# Reading a Protein Interface, One Substitution at a Time

## The two sequences

Target, a DUF2188 domain-containing protein from Pseudomonas: MNTYRIERTSTGWAMFRARNTRPTIEAFTKEELITMAAELLAGKNASIRIKNTNGTFQELRLQTWREESPDREGQIQETRR

Starting binder, a 94-residue minibinder and the first reference: GLPEFLKKIISNESDKKLEDLIKAGEKKKIEEYDLEVTDKDGKKSKFHVIDEFEPKDDKKGRNELNIYFRDLDSKDKKKWGKITWIKYDKELDQ

Computed backbone of the complex, before any changes:
């Protein structure tokens, strides 16, 4: 499993692979960086720890080939209205 | 396909949805819907989505939004993806 962290930098935001000190990707805003990360990690199992500027933490986990379904199956062809 | 779906669901929508649910003090909540995305060639892809909000309680100190998804154009109906957003409550600033 790929492990990453996202932190504020002097010029914006950066994502690092867990032990690396050089960024894998950088962006000016947190939203932009997360969007780039989602595209980069599409189809992979990954965990991204995000350190917010107020000191709180978020985590984003991506698991894209599970055989485990939720308890309700997607039998509905489309959502009502 | 999958990259366009992930960009859409992960960008502003799911992070804001989780934040709004936390602020409203919602209990466990499940929402189900379809989402369509278009790739750079104009090809459309449709996903079935189940959002499951699991609020913080006495046993766990974190709020979670579990987003399960399945490609409706795929013949493999048992293959689901899962995205989990986890947030710790900001009120723990002491």
């Amino acid at each position: 499993m790929n492990t990453y962290r996202i932190e504020r930098t002097s010029t914006g935001w950066a994502m690092f692979r867990a032990r690396n000190t050089r960024p894998t990707i950088e962006a000016f805003t947190k939203e932009e960086l997360i969007t780039m990360a989602a595209e980069l990690l599409a189809g992979k199992n990954a965990s991204i720890r995000i350190k917010n500027t107020n000191g709180t933490f978020q985590e984003l986990r991506l698991q894209t080939w599970r055989e485990e379904s939720p308890d309700r199956e997607g039998q509905i062809q489309e959502t009502r209205r | 396909g999958l990259p366009e779906f992930l960009k859409k669901i992960i960008s502003n929508e799911s992070d804001k949805k989780l934040e709004d649910l936390i602020k409203a003090g919602e209990k466990k909540k499940i929402e189900e819907y379809d989402l369509e995305v278009t790739d750079k060639d104009g090809k459309k892809s449709k996903f079935h989505v189940i959002d499951e909000f699991e609020p913080k309680d006495d046993k766990k100190g974190r709020n979670e939004l579990n987003i399960y998804f399945r490609d409706l154009d795929s013949k493999d109906k048992k293959k689901w993806g899962k995205i989990t957003w986890i947030k710790y409550d900001k009120e723990l600033d002491q």

## The site

Everything reported here, structures and outcomes alike, is computed; nothing has been measured at the bench.

The target offers three surfaces. One helix (Lys30 to Glu39) shows small and oily residues beside charged ones. An exposed strand (Gly55 to Gln63) alternates side chains such as Phe57, Glu59 and Arg61 with Gln58 and Leu60. A loop (Thr64 to Gln75) carries Trp65, Pro70 and several charges.

In the starting model, the binder's first helix lies near the target helix. Its fourth strand, Trp80 to Tyr88, pairs backbone to backbone with the target strand, while Trp85 reaches target Ile34, Ile50, Gln58 and Leu60. Each candidate below is compared with the reference, the best design so far.

## Proline 3 to leucine, asparagine 63 to histidine

On the binder's first helix, Pro3 touches target Ala42. Asn63, on strand 3, has no steady contact. This candidate ranks level with the reference, which stays. Leu3 now meets target Glu39, His63 remains free, and binder Ile10 loses Ala38. One small contact probably replaces another at this edge.

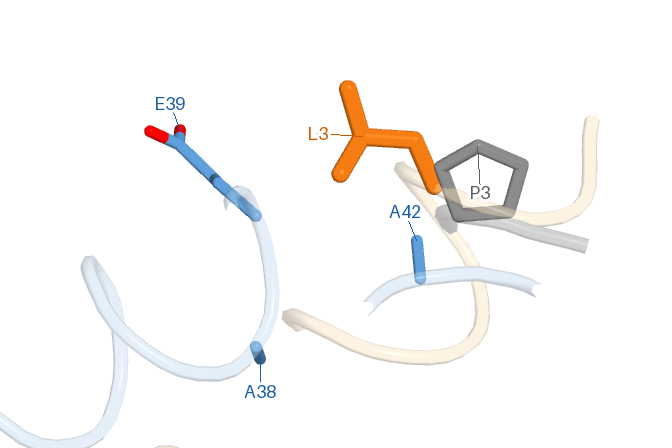
Proline 3 to leucine near target Ala38, Glu39 and Ala42, with the old side chain gray, the new one orange and the target blue. These views use one predicted model apiece and draw its polar contacts as dashes; the discussion ignores those that don't recur across predictions.

## Isoleucine 83 to valine, isoleucine 86 to leucine

Both residues sit on the pairing strand. Ile83 rests on target Leu62; Ile86 lies along Glu59 and Arg61 while its backbone bonds to Glu59. The predicted ranking hardly moves, and the reference is kept. Leu86 preserves every contact, whereas Val83 only grazes the target. Both replacements are still oily, which may explain the tie.

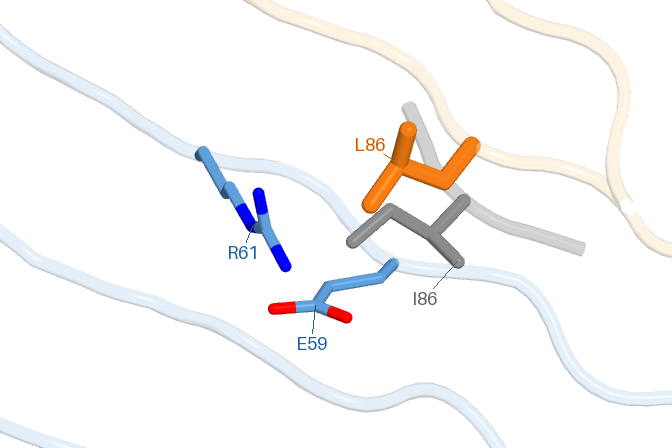
Isoleucine 86 to leucine beside target Glu59 and Arg61.

## Lysine 46 to glutamate, tyrosine 68 to histidine

Lys46, on strand 2, is free of the target; Tyr68, on strand 3, lies against target Pro70. The result is another draw, so the reference stands. His68 keeps Pro70 and adds a hydrogen bond to target Arg66, while Glu46 touches nothing. The contacts don't show why the extra bond brings no predicted gain.

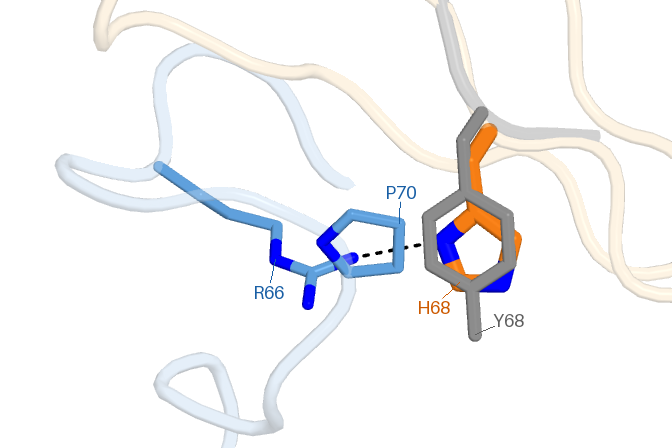
Tyrosine 68 to histidine with target Arg66 and Pro70.

## Lysine 46 to tyrosine, isoleucine 50 to valine

Lys46 again starts without a contact, and Ile50, also on strand 2, leans on target Pro70. No meaningful difference in rank appears; the reference is unchanged. Val50 holds on to Pro70 and Tyr46 stays clear of the target. A slightly smaller oily side chain seems to serve about as well here.

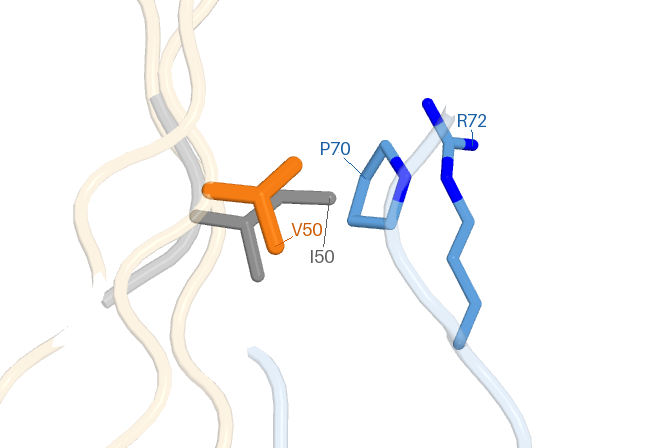
Isoleucine 50 to valine near target Pro70 and Arg72.

## Aspartate 34 to tryptophan, tyrosine 68 to phenylalanine, lysine 90 to methionine

Asp34, on strand 1, touches nothing. Tyr68 covers target Pro70, and Lys90, in the last loop, rests on target Thr56. The candidate matches the reference without displacing it. Phe68 still covers Pro70, Met90 only brushes Thr56, and Trp34 is idle. The aromatic ring at 68 may matter more than its hydroxyl.

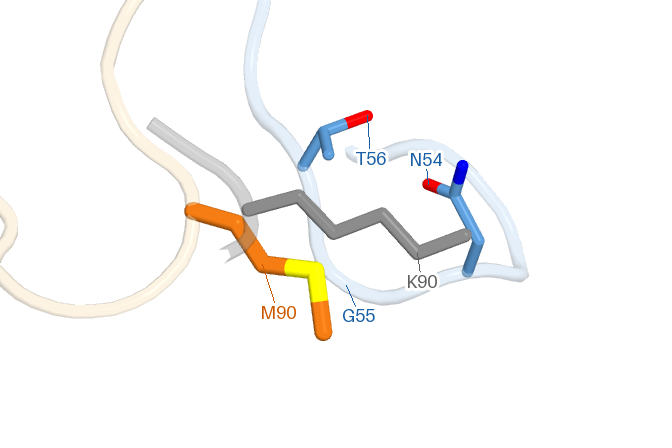
Lysine 90 to methionine around target Asn54, Gly55 and Thr56.

## Isoleucine 10 to leucine, isoleucine 86 to glutamate

Ile10, on the helix, touches target Ala38 and Leu60. Ile86 covers Glu59 and Arg61 from the pairing strand. Together the substitutions are predicted to diminish binding, and the reference remains. Leu10 repeats the old contacts. Glu86 gains a salt bridge with target Arg61 but also sits near Glu59, whose matching negative charge probably offsets it.

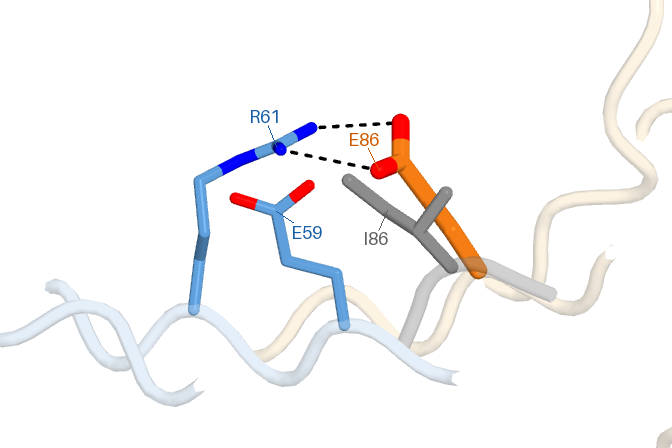
Isoleucine 86 to glutamate with target Glu59 and Arg61.

## Glutamate 32 to asparagine, aspartate 34 to leucine, histidine 48 to glutamate

Glu32, on strand 1, lightly meets target Arg72; Asp34 and His48 have no steady contact. This candidate ranks far worse, leaving the reference in place. The model can't place the complex reliably, so there are no trustworthy new contacts, and the cause can't be assigned to any one substitution.

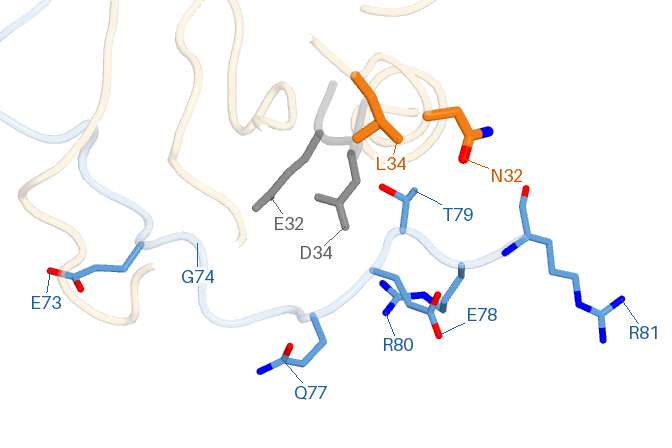
Glutamate 32 to asparagine and aspartate 34 to leucine, laid onto the earlier design's pose, with target Glu73, Gly74, Gln77, Glu78, Thr79, Arg80 and Arg81.

## Glutamate 32 to threonine, isoleucine 50 to leucine

Glu32 has its light contact with target Arg72, and Ile50 its contact with Pro70. The ranking comes out about even, and the reference carries on. Neither Thr32 nor Leu50 holds a steady target contact. These outer contacts therefore seem to contribute little in the starting design.

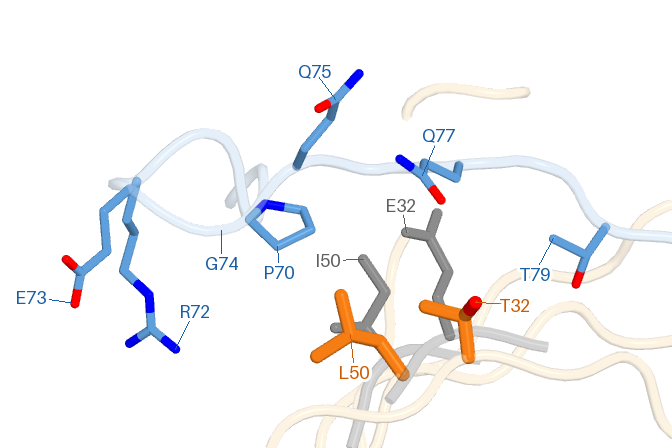
Isoleucine 50 to leucine and glutamate 32 to threonine, with target Pro70, Arg72, Glu73, Gly74, Gln75, Gln77 and Thr79.

## Lysine 78 to arginine, tryptophan 85 to phenylalanine

Lys78, in a loop, skims target Arg66 and Glu67. Trp85 spans target Ile34, Ile50, Gln58 and Leu60. Binding is predicted to fall sharply, and the reference stays. Arg78 gains a backbone pairing with Glu67, but Phe85 keeps only Leu60 and the binder shifts. The smaller ring probably leaves part of the site uncovered.

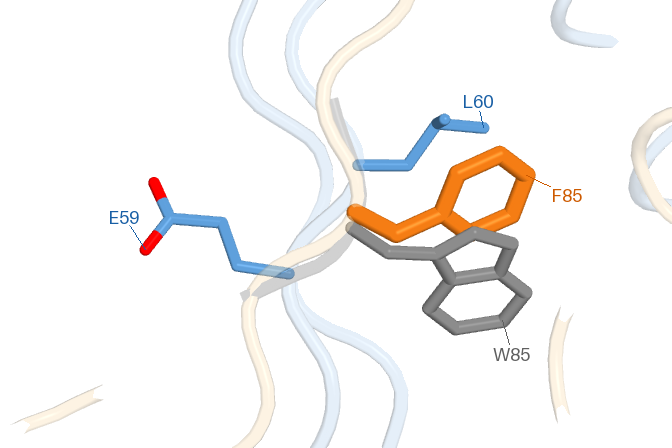
Tryptophan 85 to phenylalanine near target Glu59 and Leu60, with the old binder laid onto the new pose.

## Lysine 17 to aspartate, tyrosine 33 to leucine, tyrosine 88 to phenylalanine

Lys17 and Tyr33 make no steady contact. Tyr88 pairs by backbone with target Phe57 and lays its ring on the same residue. The candidate drops far below the reference, which is retained. Again the complex has no dependable placement, so the contacts can't say which substitution is responsible.

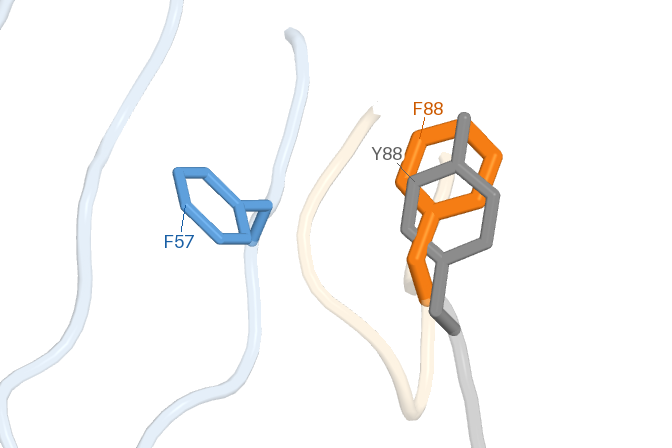
Tyrosine 88 to phenylalanine beside target Phe57.

## Glutamate 32 to methionine, lysine 82 to tyrosine, tyrosine 88 to lysine

Glu32 grazes target Arg72. On the pairing strand, Lys82 bonds by backbone to target Gln63 and touches Arg66, while Tyr88 does the same with Phe57 and covers it. This version ranks worse; the reference holds. Tyr82 adds contact with Gln63, but Lys88 keeps only its backbone bond. Losing an aromatic partner for Phe57 is a plausible cost.

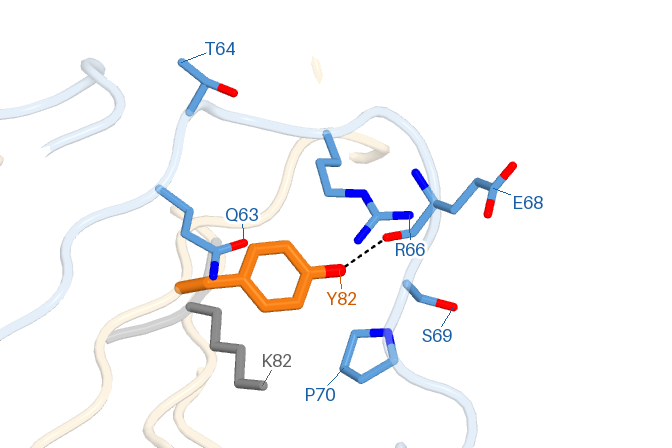
Lysine 82 to tyrosine among target Gln63, Thr64, Arg66, Glu68, Ser69 and Pro70.

## Lysine 7 to tyrosine, isoleucine 30 to phenylalanine, isoleucine 50 to valine

Lys7, on the helix, touches target Thr35 and forms a salt bridge with Glu39. Ile30, on strand 1, is unattached, and Ile50 leans on Pro70. The trio is predicted to boost binding and becomes the new reference. Tyr7 now covers target Ala42 and Gly43, and its side chain hydrogen-bonds to the backbone of Gln63. Phe30 brushes Glu73, Val50 has no steady contact, and the binder shifts so that Tyr68 meets Trp65. Tyrosine's mix of ring and hydroxyl may suit this corner, though the three substitutions arrive together.

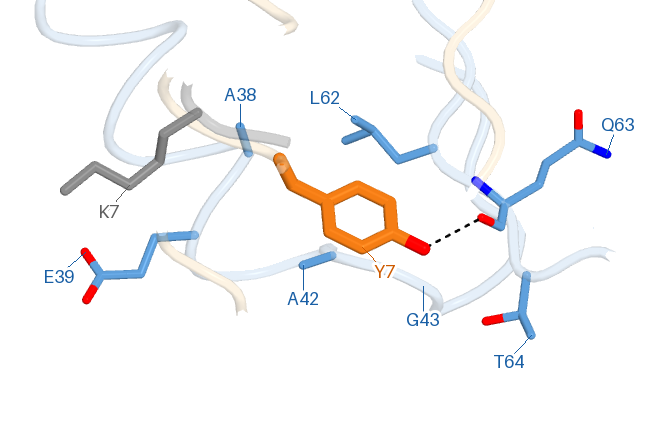
Lysine 7 to tyrosine with target Ala38, Glu39, Ala42, Gly43, Leu62, Gln63 and Thr64.

## Lysine 82 to isoleucine, isoleucine 86 to histidine, leucine 92 to alanine

In the new reference, Lys82 pairs with target Gln63 and touches Trp65, Ile86 pairs with and covers Glu59, and Leu92, in the last loop, rests on Phe57. The candidate ranks far worse and is set aside. Ile82 keeps only its pairing; His86 bonds to Glu59 but loses the backbone-to-backbone link; Ala92 merely skims Arg49. Lost strand pairing and a shorter side chain at 92 may both contribute.

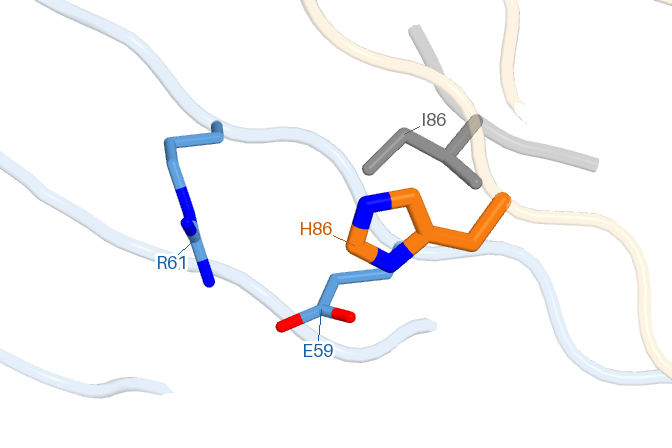
Isoleucine 86 to histidine near target Glu59 and Arg61.

## Lysine 77 to tyrosine, tryptophan 85 to arginine, leucine 92 to tryptophan

Lys77, in a loop, brushes target Glu67. Trp85 covers Ile34, Ile50, Gln58, Glu59 and Leu60, and Leu92 meets Phe57. Predicted binding weakens, so the reference is kept. Trp92 touches both Arg49 and Phe57, but Arg85 retains only Leu60 and a hydrogen bond to Gln58, and Tyr77 touches nothing. A charged chain is probably a poor stand-in for a broad aromatic one here.

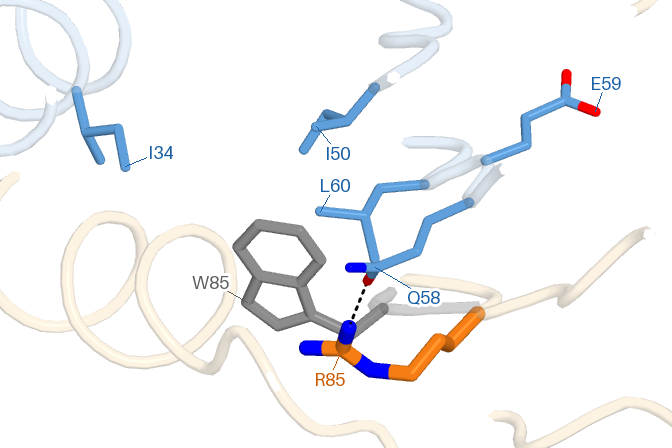
Tryptophan 85 to arginine with target Ile34, Ile50, Gln58, Glu59 and Leu60.

## Lysine 8 to glutamine, threonine 84 to glutamate

Lys8, on the helix, lies against target Thr35, Ala38 and Glu39. Thr84 pairs with and touches Arg61. The pair ranks far worse, and the reference is untouched. Glu84 adds a salt bridge with Arg61, yet Gln8 loses all steady contact and the binder shifts. Removing a positive charge beside Glu39 may outweigh the new bridge.

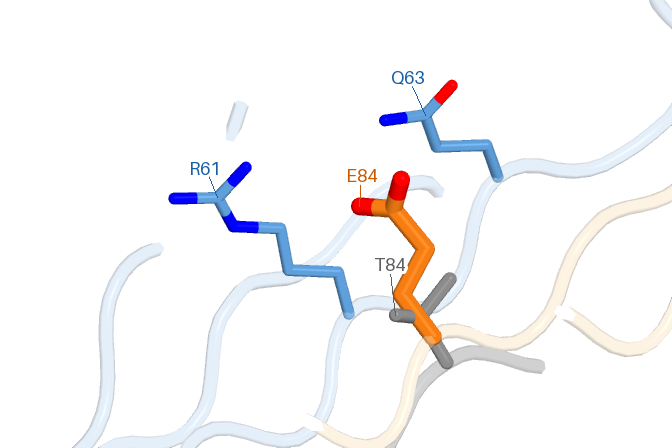
Threonine 84 to glutamate beside target Arg61 and Gln63.

## Aspartate 15 to threonine, valine 50 to threonine, tryptophan 85 to arginine

Asp15, on the helix, hydrogen-bonds to target Gln58; Val50 has no steady contact; Trp85 makes its broad set. A large predicted loss follows, and the reference remains. Thr15 keeps the bond to Gln58 and Thr50 stays free, but Arg85 again holds only Gln58 and Leu60. The reduced oily coverage at 85 is the likeliest problem.

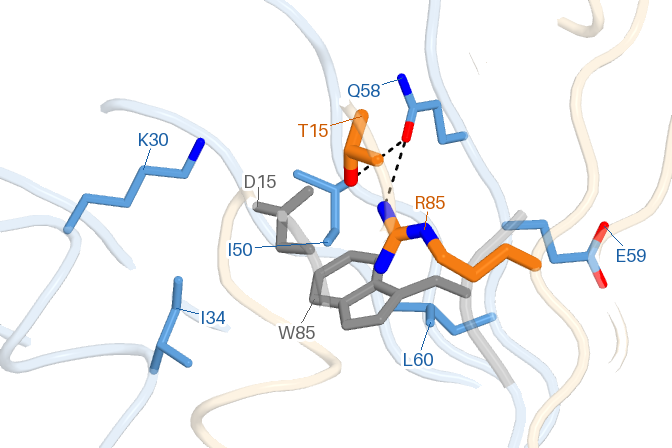
Tryptophan 85 to arginine and aspartate 15 to threonine, with target Lys30, Ile34, Ile50, Gln58, Glu59 and Leu60.

## Tyrosine 7 to lysine, asparagine 12 to lysine, valine 50 to isoleucine

Tyr7 covers target Ala42 and Gly43 and bonds to the Gln63 backbone. Asn12, also on the helix, hydrogen-bonds to Thr35, and Val50 is free. This candidate ranks worse than the reference, which continues. Lys7 returns to Thr35 and its salt bridge with Glu39, Lys12 touches Glu31, and Ile50 regains Pro70. The lost hydrogen bonds at 7 and 12 may count for more than these gains.

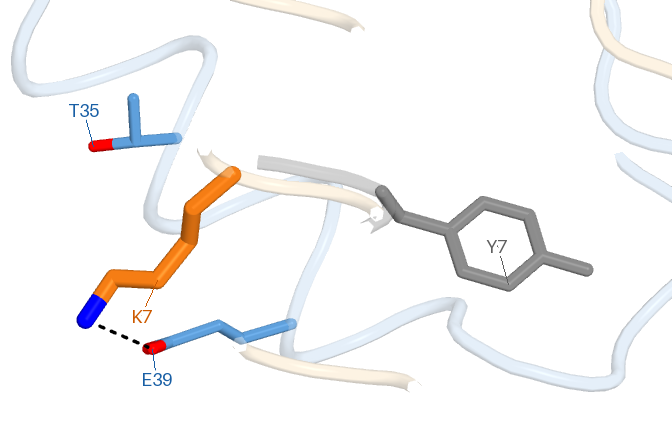
Tyrosine 7 to lysine near target Thr35 and Glu39, with the old binder laid onto the new pose.

## Tryptophan 85 to tyrosine, leucine 92 to glutamine

Trp85 makes its five-residue contact and Leu92 rests on target Phe57. The exchange is predicted to diminish binding, and the reference stands. Tyr85 touches only Leu60, Gln92 touches nothing steadily, and Tyr88 loses its backbone bond to Phe57. A smaller ring at 85 and a polar chain at 92 both appear to give up oily contact.

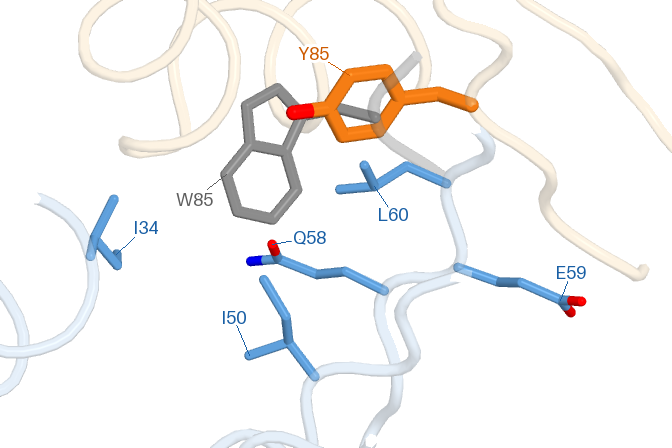
Tryptophan 85 to tyrosine with target Ile34, Ile50, Gln58, Glu59 and Leu60.

## Serine 11 to valine, aspartate 15 to glutamate

Ser11, on the helix, skims target Ile34, Ala38, Leu60 and Leu62; Asp15 hydrogen-bonds to Gln58. The pair ranks better and becomes the reference. Val11 settles against Ala38 and Leu60, while Glu15 keeps Gln58 and adds a salt bridge with Lys30. Leu6 and Phe47 also reach Trp65. Oily contact and opposite charge both fit the site, but their shares can't be separated.

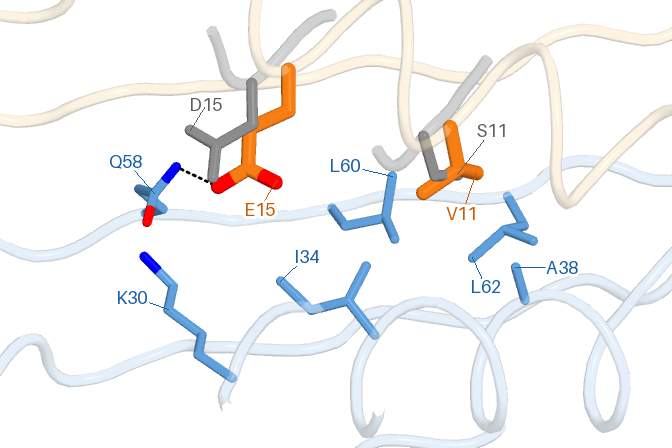
Serine 11 to valine and aspartate 15 to glutamate, with target Lys30, Ile34, Ala38, Gln58, Leu60 and Leu62.

## The final design

The last reference is the overall best, and it ranks far better than the start. It carries five substitutions: tyrosine 7, valine 11, glutamate 15, phenylalanine 30 and valine 50.

Final binder: GLPEFLYKIIVNESEKKLEDLIKAGEKKKFEEYDLEVTDKDGKKSKFHVVDEFEPKDDKKGRNELNIYFRDLDSKDKKKWGKITWIKYDKELDQ

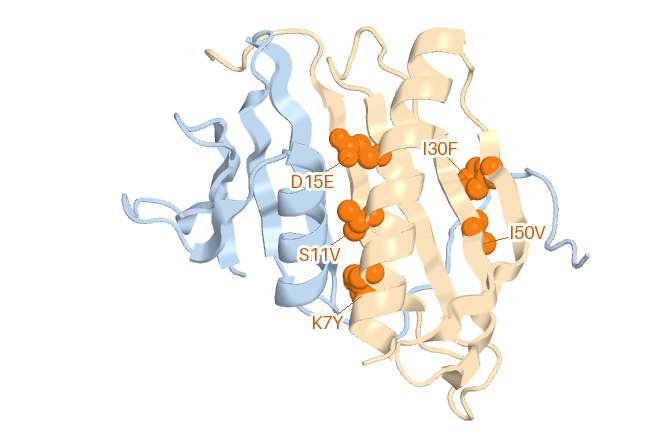
The whole final complex, with the target pale blue, the binder pale orange and the side chains that differ from the start as orange spheres.

## What this target wants from a binder

The predictions favor a strand that pairs with target Gly55 to Arg66, backed by a helix with mixed chemistry. Position 85 is the clearest anchor: it wants tryptophan over Ile34, Ile50 and Leu60. Phenylalanine, tyrosine and arginine all appear in lower-ranked candidates, though never alone.

On the helix, position 7 favors tyrosine, position 11 a small oily residue, and position 15 a glutamate that can reach Lys30. Lysine at 8 suits Glu39. These preferences come from combined substitutions, so each remains tentative.

Along the strand, position 86 accepts isoleucine or leucine, while glutamate and histidine accompany losses. Tyrosine at 88 and leucine at 92 suit Phe57, and every replacement tried at either place belongs to a weaker candidate. Positions 50 and 68 are more forgiving: valine or leucine at 50, and histidine or phenylalanine at 68, leave the starting design's rank about level.

Avoid trading broad oily contact for a single polar bond, and avoid placing negative charge beside Glu59. A new salt bridge doesn't guarantee a better prediction: those gained at 84 and 86 both come in candidates that rank lower.